Student: The target is a DUF86 domain-containing protein from Advenella: MNPNRQPLQHYLAQILEAIKRLQTHTGNISEINFLSNIPAQDSSLHELANIAQSCRALCQFYELYAKANPQIPFQAMARFDQLPDGEKNPEILDLEAMDLWEIIKVDLPRFQQQVTQAQTVLKQKKS

The starting binder is an antibody Fv: VH: EVQLVESGAEVKKPGSSVKVSCKASGYTSRNRKIHWVRQAPGQGLEWMGGIYFLFDRAYYAQKFQGRVTITADESTSTAYMELSSLRSEDTAVYYCARFPYPKDVGGGVWGQGTTVTVSS VL: QSALTQPASVSGSLGQSVTISCTGTSSNIGGYNAVSWYQQHPGKAPNLMIYENIRASGVSNRFSGSKSGNTASLTISGLQAEDEADYYCSSRADPVIWVFGGGTKLTVL

Here is the predicted structure of the unmutated complex.
């Protein structure tokens, strides 16, 4: 049983670290370069799957927290748990590189801001 | 082979709304974007917006923000564009399109166009 | 975001070459966003000709695309009568916004 329950802060930190690594792969890369750069695409897909896995675990182990914060799209991001390197869900996992690029440049920065704020709120409650 | 088939021509009065459909065949549209582009008579192509079926999330050109609503029905592989508060300058051909991907030999696919005429 | 600028018209004689320019900014073409070229004959939907430097299926090798800085170019060699049409460039202006050029009418003399 590898899905040992971790503290809520652990999953938030894992999400933020995965986004940060993903941005390193794509931070100075152009649309054209990304669309023809299979290693960058593969690295980004792996990090998106890591984000999704952490989001799924968060929703499973901290359901009340996720439901209390519906503006943070943990469930939507969890849908990427079945990306191409694993068991495929043909209804969700058929991402083109252009779609991945949009998620990276639009959806992930927004999610990053939301998770960072959530992390800050939790730290304030511990003081 | 992917094909985009649009609904038929419309004649509308100013102040009304129009809803154009775009049915994709030959594949599921669930993970693909459908774009809407219009062309007024004698004018160029103008991007209006698009929808990403995976998240049912639409994006709009600033010019059309507040007047256009783009939606999708994954079960029928159909996208919709609704333009409200119609004016005579909205008279145009409305296209749905799939834009090209670098590894798609067929490139972009366009619907046949839907003529919308706005007249009193 | 800036529109893409194309000349309103260009012309060339049968058998010659013509180049149509598409000038953007550092936020689109200059940011290395992909450029597409479309041909449109009167009364017809646009037809994709070029994505970057890759020709769409069935497009003659007389058509080629290139970019330098903020400017993309469509070159048509060996002009034929059927090349007479309107030509549009397109590019992403940000991750989810697209823009078209104003279009260029090609006249074959």
């Amino acid at each position: 049983m590898n899905p040992n329950r971790q503290p809520l802060q652990h999953y938030l930190a894992q999400i933020l670290e995965a986004i940060k690594r993903l941005q390193t792969h794509t931070g100075n890369i152009s649309e054209i370069n990304f669309l023809s750069n299979i290693p960058a695409q593969d690295s980004s897909l792996h990090e998106l799957a890591n984000i999704a896995q952490s989001c799924r675990a968060l929703c499973q182990f901290y359901e009340l927290y996720a439901k209390a914060n519906p503006q943070i799209p943990f469930q939507a991001m969890a849908r990427f748990d079945q990306l191409p390197d694993g068991e495929k869900n043909p209804e969700i996992l058929d991402l083109e590189a252009m779609d991945l690029w949009e998620i990276i440049k639009v959806d992930l920065p927004r999610f990053q801001q939301q998770v960072t704020q959530a992390q800050t709120v939790l730290k304030q409650k511990k003081s | 082979e992917v094909q985009l088939v649009e609904s038929g021509a419309e004649v509308k009065k100013p102040g009304s709304s129009v809803k154009v459909s775009c049915k994709a065949s030959g594949y599921t549209s669930r993970n693909r974007k459908i774009h809407w582009v219009r062309q007024a008579p004698g004018q160029g192509l103008e991007w209006m917006g698009g929808i990403y079926f995976l998240f049912d999330r639409a994006y709009y050109a600033q010019k059309f923000q507040g007047r256009v609503t783009i939606t999708a029905d994954e079960s029928t592989s159909t996208a919709y564009m609704e333009l409200s508060s119609l004016r005579s300058e909205d008279t145009a051909v409305y296209y749905c399109a799939r834009f090209p991907y670098p590894k798609d030999v067929g490139g972009g696919v366009w619907g046949q166009g839907t003529t919308v005429t706005v007249s009193s | 975001q800036s529109a893409l600028t194309q000349p309103a018209s260009v012309s060339g004689s049968l058998g010659q070459s013509v180049t149509i320019s598409c000038t953007g900014t550092s936020s689109n073409i200059g940011g290395y966003n992909a450029v597409s070229w479309y041909q449109q004959h009167p009364g017809k939907a646009p037809n994709l000709m070029i994505y970057e430097n890759i020709r769409a299926s069935g497009v003659s090798n007389r058509f080629s695309g290139s970019k330098s800085g903020n400017t993309a170019s469509l070159t048509i060699s060996g002009l034929q009568a059927e090349d007479e049409a309107d030509y549009y460039c397109s590019s992403r202006a940000d991750p989810v916004i697209w823009v078209f050029g104003g279009g260029t009418k090609l006249t074959v003399l």

Tutor: Every structure and outcome here is a computed prediction, not a measurement.

Student: I number each chain sequentially, with H: and L: marking the antibody's heavy and light chains and no prefix for the target. What does H:K33I do?

Tutor: It ranks far lower than the start. H:Lys33, in CDR-H1, rests against Glu102 on a target helix and forms a salt bridge with it. Isoleucine has no charge to offer that carboxylate, which probably accounts for the drop, although the variant cannot be placed reliably on the target. Lysine stays.

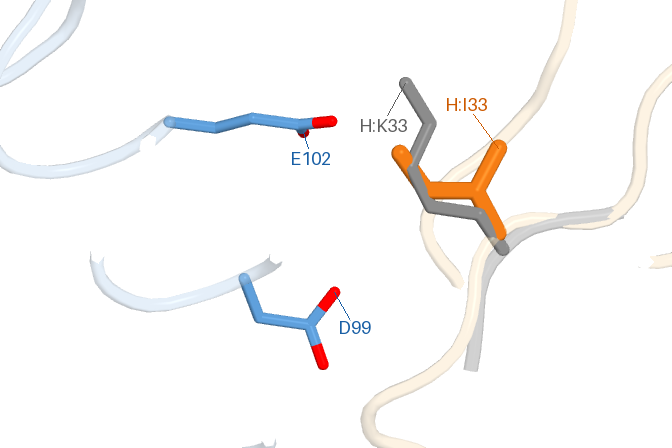
H:K33I laid onto the earlier pose near Asp99 and Glu102, with the old side chain gray, the new one orange and target residues blue. Only one of the repeated predictions is pictured each time, with dashes for its possible hydrogen bonds; a bond that most other predictions lack is treated as absent in the text.

Student: What about L:Y32I, in CDR-L1?

Tutor: It ranks about level with the start, so tyrosine is kept. L:Tyr32 makes a backbone-to-backbone hydrogen bond with the target's Ile32. The isoleucine makes one with Glu31 instead and lies against Ser30. Main-chain bonding needs no aromatic ring, which may explain the tolerance.

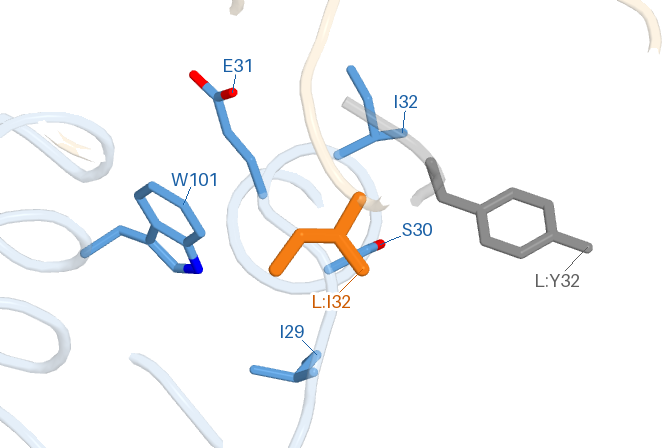
L:Y32I beside target residues Ser30, Glu31 and Ile32.

Student: And H:K33G?

Tutor: This variant ranks lower than the start and is set aside. Glycine removes the side chain that pairs with Glu102, and the resulting pose is too uncertain to read. Since both a hydrophobic side chain and none at all fall short, the lysine's charge seems to be what matters.

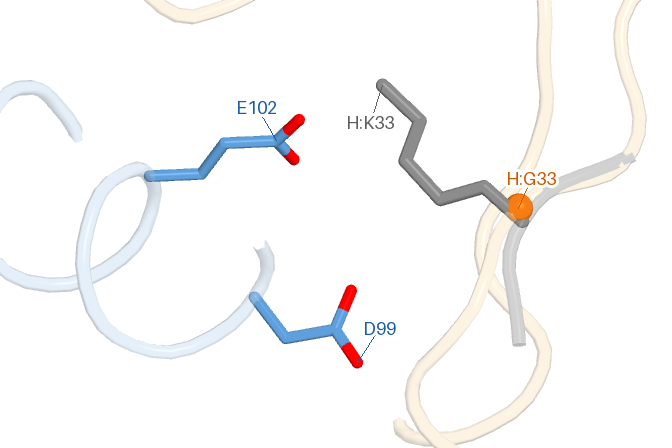
H:K33G superimposed on the earlier pose, with Asp99 and Glu102.

Student: How does H:Y101K fare in CDR-H3?

Tutor: It ranks higher and becomes the best design so far. H:Tyr101 lies against Glu96 and Met98. Lysine keeps those contacts and adds a salt bridge to Asp99, while the backbone of H:Lys103 gains a hydrogen bond to Glu96. Some packing is lost elsewhere, including H:Pro102 against Leu35. Lysine plausibly suits this acidic stretch because its hydrocarbon stem can pack while its tip pairs with a carboxylate.

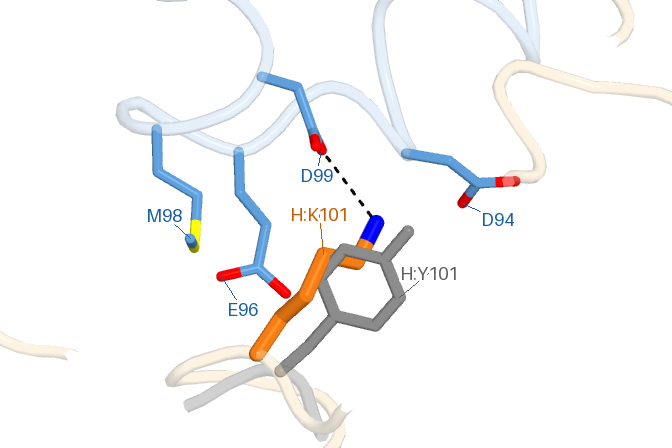
H:Y101K among Asp94, Glu96, Met98 and Asp99, with the old binder laid onto the new pose.

Student: With that lysine in place, what happens with L:Y32E?

Tutor: The design ranks lower, and tyrosine remains. In the best design so far, L:Tyr32 leans on Glu31. Glutamate instead touches and hydrogen-bonds to Ser30, and the bond from H:Lys103 to Glu96 disappears. Isoleucine is tolerated here in the starting design, so a negative charge near Glu31 is a likelier cause than the missing ring.

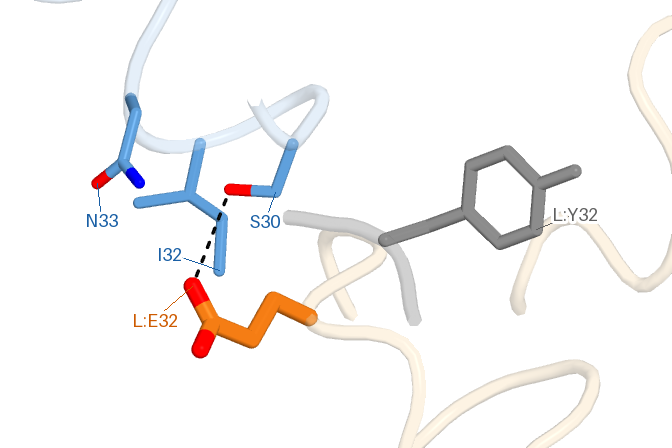
L:Y32E near the target's Ser30, Ile32 and Asn33, with the old binder overlaid on the new pose.

Student: What is the effect of H:K103L?

Tutor: It ranks lower, so the mutation is dropped. H:Lys103 sits against Glu96 and bonds to it through the backbone, whereas leucine only grazes it. The neighboring H:Asp104 also ends up close to Glu96, acid against acid. The lysine may help hold this part of CDR-H3 in position while offsetting the local negative charge.

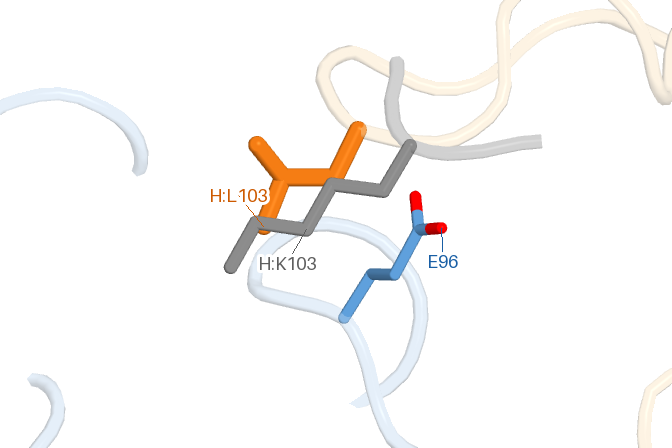
H:K103L next to Glu96.

Student: How about L:P95I, in CDR-L3?

Tutor: That ranks higher and is carried forward with H:Y101K. In the preceding design, L:Pro95 only skims Trp101, Glu102, Lys105 and Val106. Isoleucine settles against Glu102, Lys105 and Val106, although L:Val96 gives up its own contact with Val106. The larger, branched side chain appears to fill space along this helix that proline's compact ring leaves open.

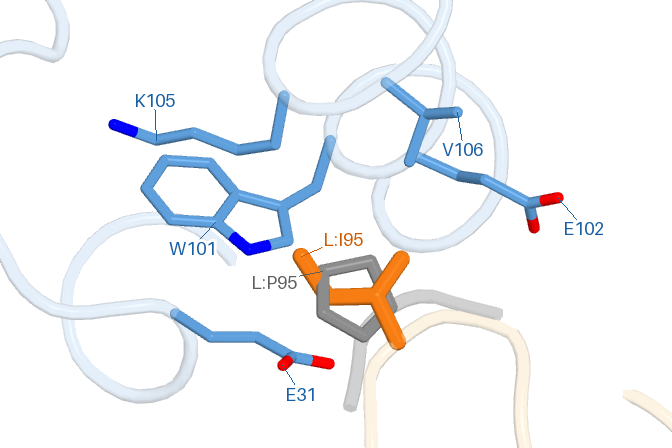
L:P95I with Trp101, Glu102, Lys105 and Val106.

Student: What does H:R57S do in CDR-H2?

Tutor: Serine ranks lower, and arginine stays. H:Arg57 stretches across Glu102, Val106 and Asp107, forming salt bridges with the acidic side chains. Serine manages only a hydrogen bond to Asp107. H:Tyr59 picks up contacts with Val106 and Asp107, but these neutral interactions apparently cannot replace arginine's reach and charge.

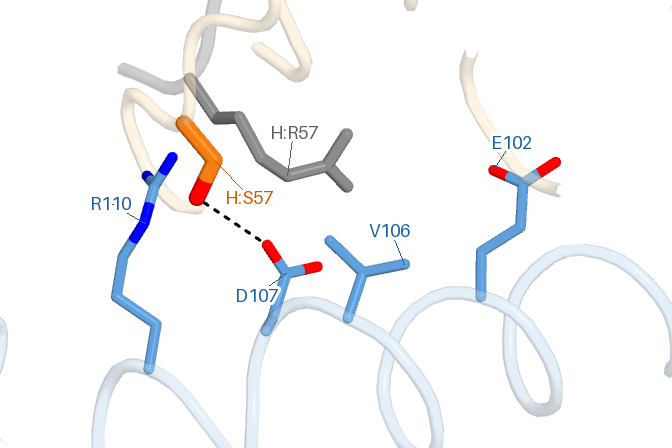
H:R57S facing Glu102, Val106, Asp107 and Arg110.

Student: And H:R30I, back in CDR-H1?

Tutor: This variant ranks higher, making it the best design so far. H:Arg30 contacts Pro90 and Glu91, but its positive charge is close to that of Arg79. Isoleucine nestles against Arg79, Phe80, Glu91 and Ile92. The likely benefit is relief from repulsion together with new hydrophobic packing. Even on a largely acidic site, the value of a positive charge depends on its immediate neighbors.

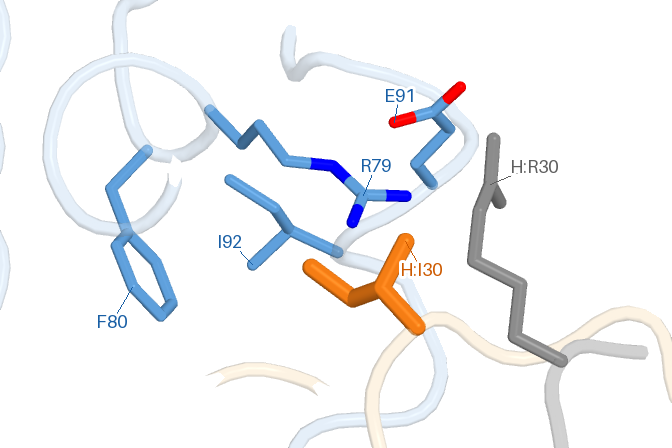
H:R30I amid Arg79, Phe80, Glu91 and Ile92, with the old binder placed on the new pose.

Student: Where does L:R92N land?

Tutor: Its rank is essentially unchanged, and the mutation is not kept. L:Arg92, in CDR-L3, forms a salt bridge with Glu31 and rests on Met98. Asparagine loses the bridge and merely brushes Met98. Elsewhere, L:Tyr32 gains contact with Leu35, and H:Arg57 comes near the like-charged Arg110. The contacts don't clearly explain why losing this bridge costs so little.

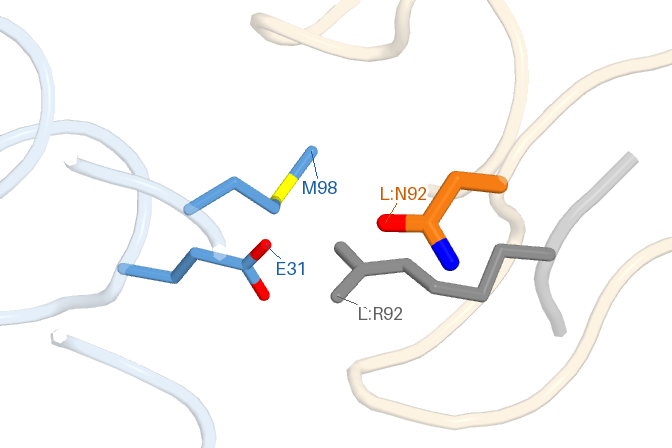
L:R92N alongside Glu31 and Met98.

Student: What comes of H:F55H, in CDR-H2?

Tutor: It ranks far lower, so phenylalanine is retained. H:Phe55 sits on a mostly hydrophobic helical surface made of Ala76, Met77, Phe80, Ile103 and Asp107. Histidine keeps just a faint contact with Ala76. H:Arg57 also loses its salt bridge to Glu102 and lies against Arg110. A smaller, more polar ring seems a poor match for this patch, and its effects may spread along the loop.

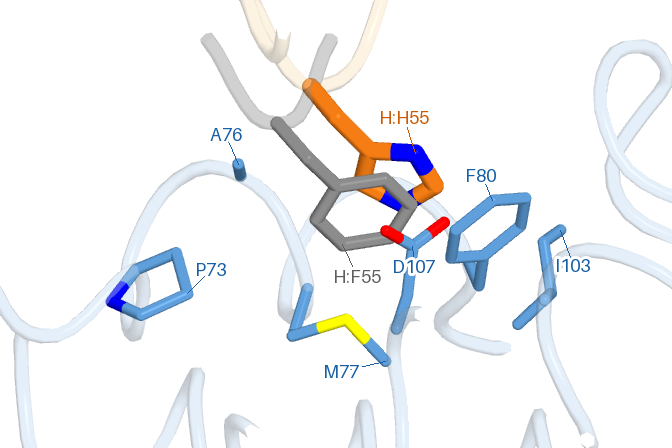
H:F55H with Ala76, Met77, Phe80, Ile103 and Asp107.

Student: And H:F55K at the same position?

Tutor: Lysine also ranks far lower and is discarded. No dependable pose emerges, so there are no new contacts to compare with phenylalanine's. Taken with histidine, the result suggests that the patch around Met77 and Phe80 prefers a large nonpolar group to a polar or charged one.

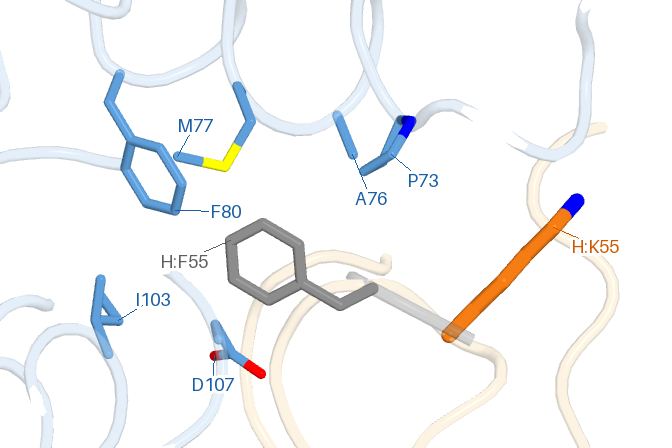
H:F55K shown with Pro73, Ala76, Met77, Phe80 and Ile103.

Student: How does the pair H:T28I/H:P102S do?

Tutor: The pair ranks higher, and both mutations join the best design so far. H:Thr28, in CDR-H1, has no consistent contact with the target, whereas isoleucine reaches Glu91. In CDR-H3, H:Pro102 simply touches Glu96, while serine hydrogen-bonds to it through both backbone and side chain. Serine has a backbone NH and a hydroxyl, donors that proline lacks. H:Ser29 and H:Ile30 also gain hydrogen bonds to the backbones of Leu93 and Ile92, respectively. Because the mutations arrive together, neither can be credited alone.

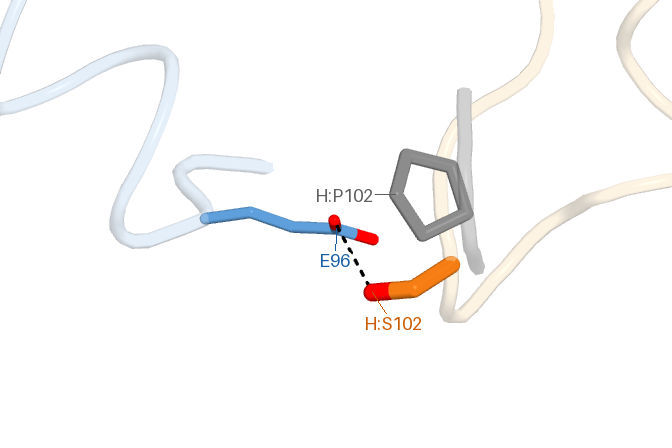
H:P102S beside Glu96.

Student: What about L:N33W, in CDR-L1?

Tutor: Tryptophan ranks lower, so asparagine stays. L:Asn33 makes only glancing contact with the target's Ile32 and Leu35, while tryptophan presses against Glu31 and Met98. Over in CDR-H1, contacts rearrange: H:Ile28 loses Glu91, and H:Ser29 trades its hydrogen bond to Leu93 for bonds to Glu91 and Asp94. The bulky ring may shift how the antibody sits, but the contacts leave the cause unclear.

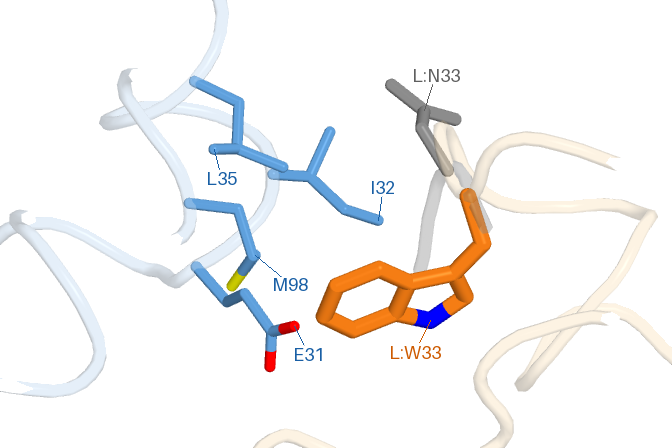
L:N33W near the target's Glu31, Ile32, Leu35 and Met98.

Student: Which design is best overall?

Tutor: The one carrying H:T28I/H:R30I/H:Y101K/H:P102S/L:P95I. It ranks far higher than the start, and its interface is predicted with confidence. Its sequence is: VH: EVQLVESGAEVKKPGSSVKVSCKASGYISINRKIHWVRQAPGQGLEWMGGIYFLFDRAYYAQKFQGRVTITADESTSTAYMELSSLRSEDTAVYYCARFPKSKDVGGGVWGQGTTVTVSS VL: QSALTQPASVSGSLGQSVTISCTGTSSNIGGYNAVSWYQQHPGKAPNLMIYENIRASGVSNRFSGSKSGNTASLTISGLQAEDEADYYCSSRADIVIWVFGGGTKLTVL

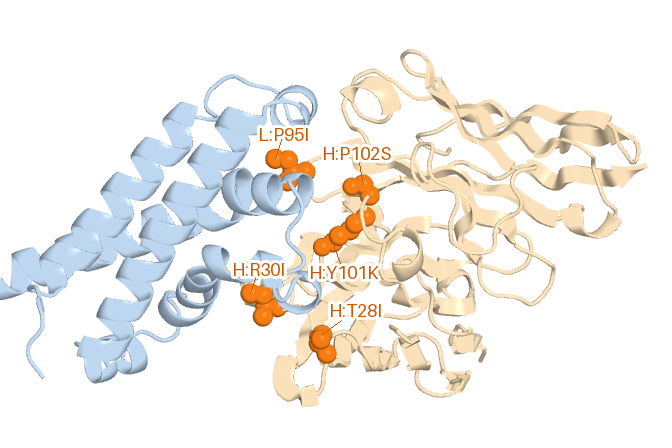
The whole final complex, with the target pale blue, the binder pale orange and side chains that differ from the start as orange spheres.

Student: So what does this target want from a binder?

Tutor: The predictions favor long, positively charged side chains facing the acidic stretch from Asp94 to Asp107. In the final model, H:Lys33 pairs with Asp99 and Glu102, H:Arg57 with Glu102 and Asp107, and H:Lys101 with Asp94 and Asp99, while H:Lys103 lies against Glu96. The bridge from L:Arg92 to Glu31 appears dispensable.

They also favor nonpolar side chains on the helical surfaces: phenylalanine at H:55 against Met77 and Phe80, isoleucine at H:30 beside Arg79 and Phe80, and isoleucine at L:95 against Lys105 and Val106. H:Ile28, next to Glu91, and H:Ser102, hydrogen-bonded to Glu96, are supported only as a pair.

The predictions disfavor removing the positive charges at H:33, H:57 or H:103, putting histidine or lysine at H:55, and placing tryptophan at L:33. They also argue against bringing like charges together, as with arginine at H:30 near Arg79 or, probably, glutamate at L:32 near Glu31.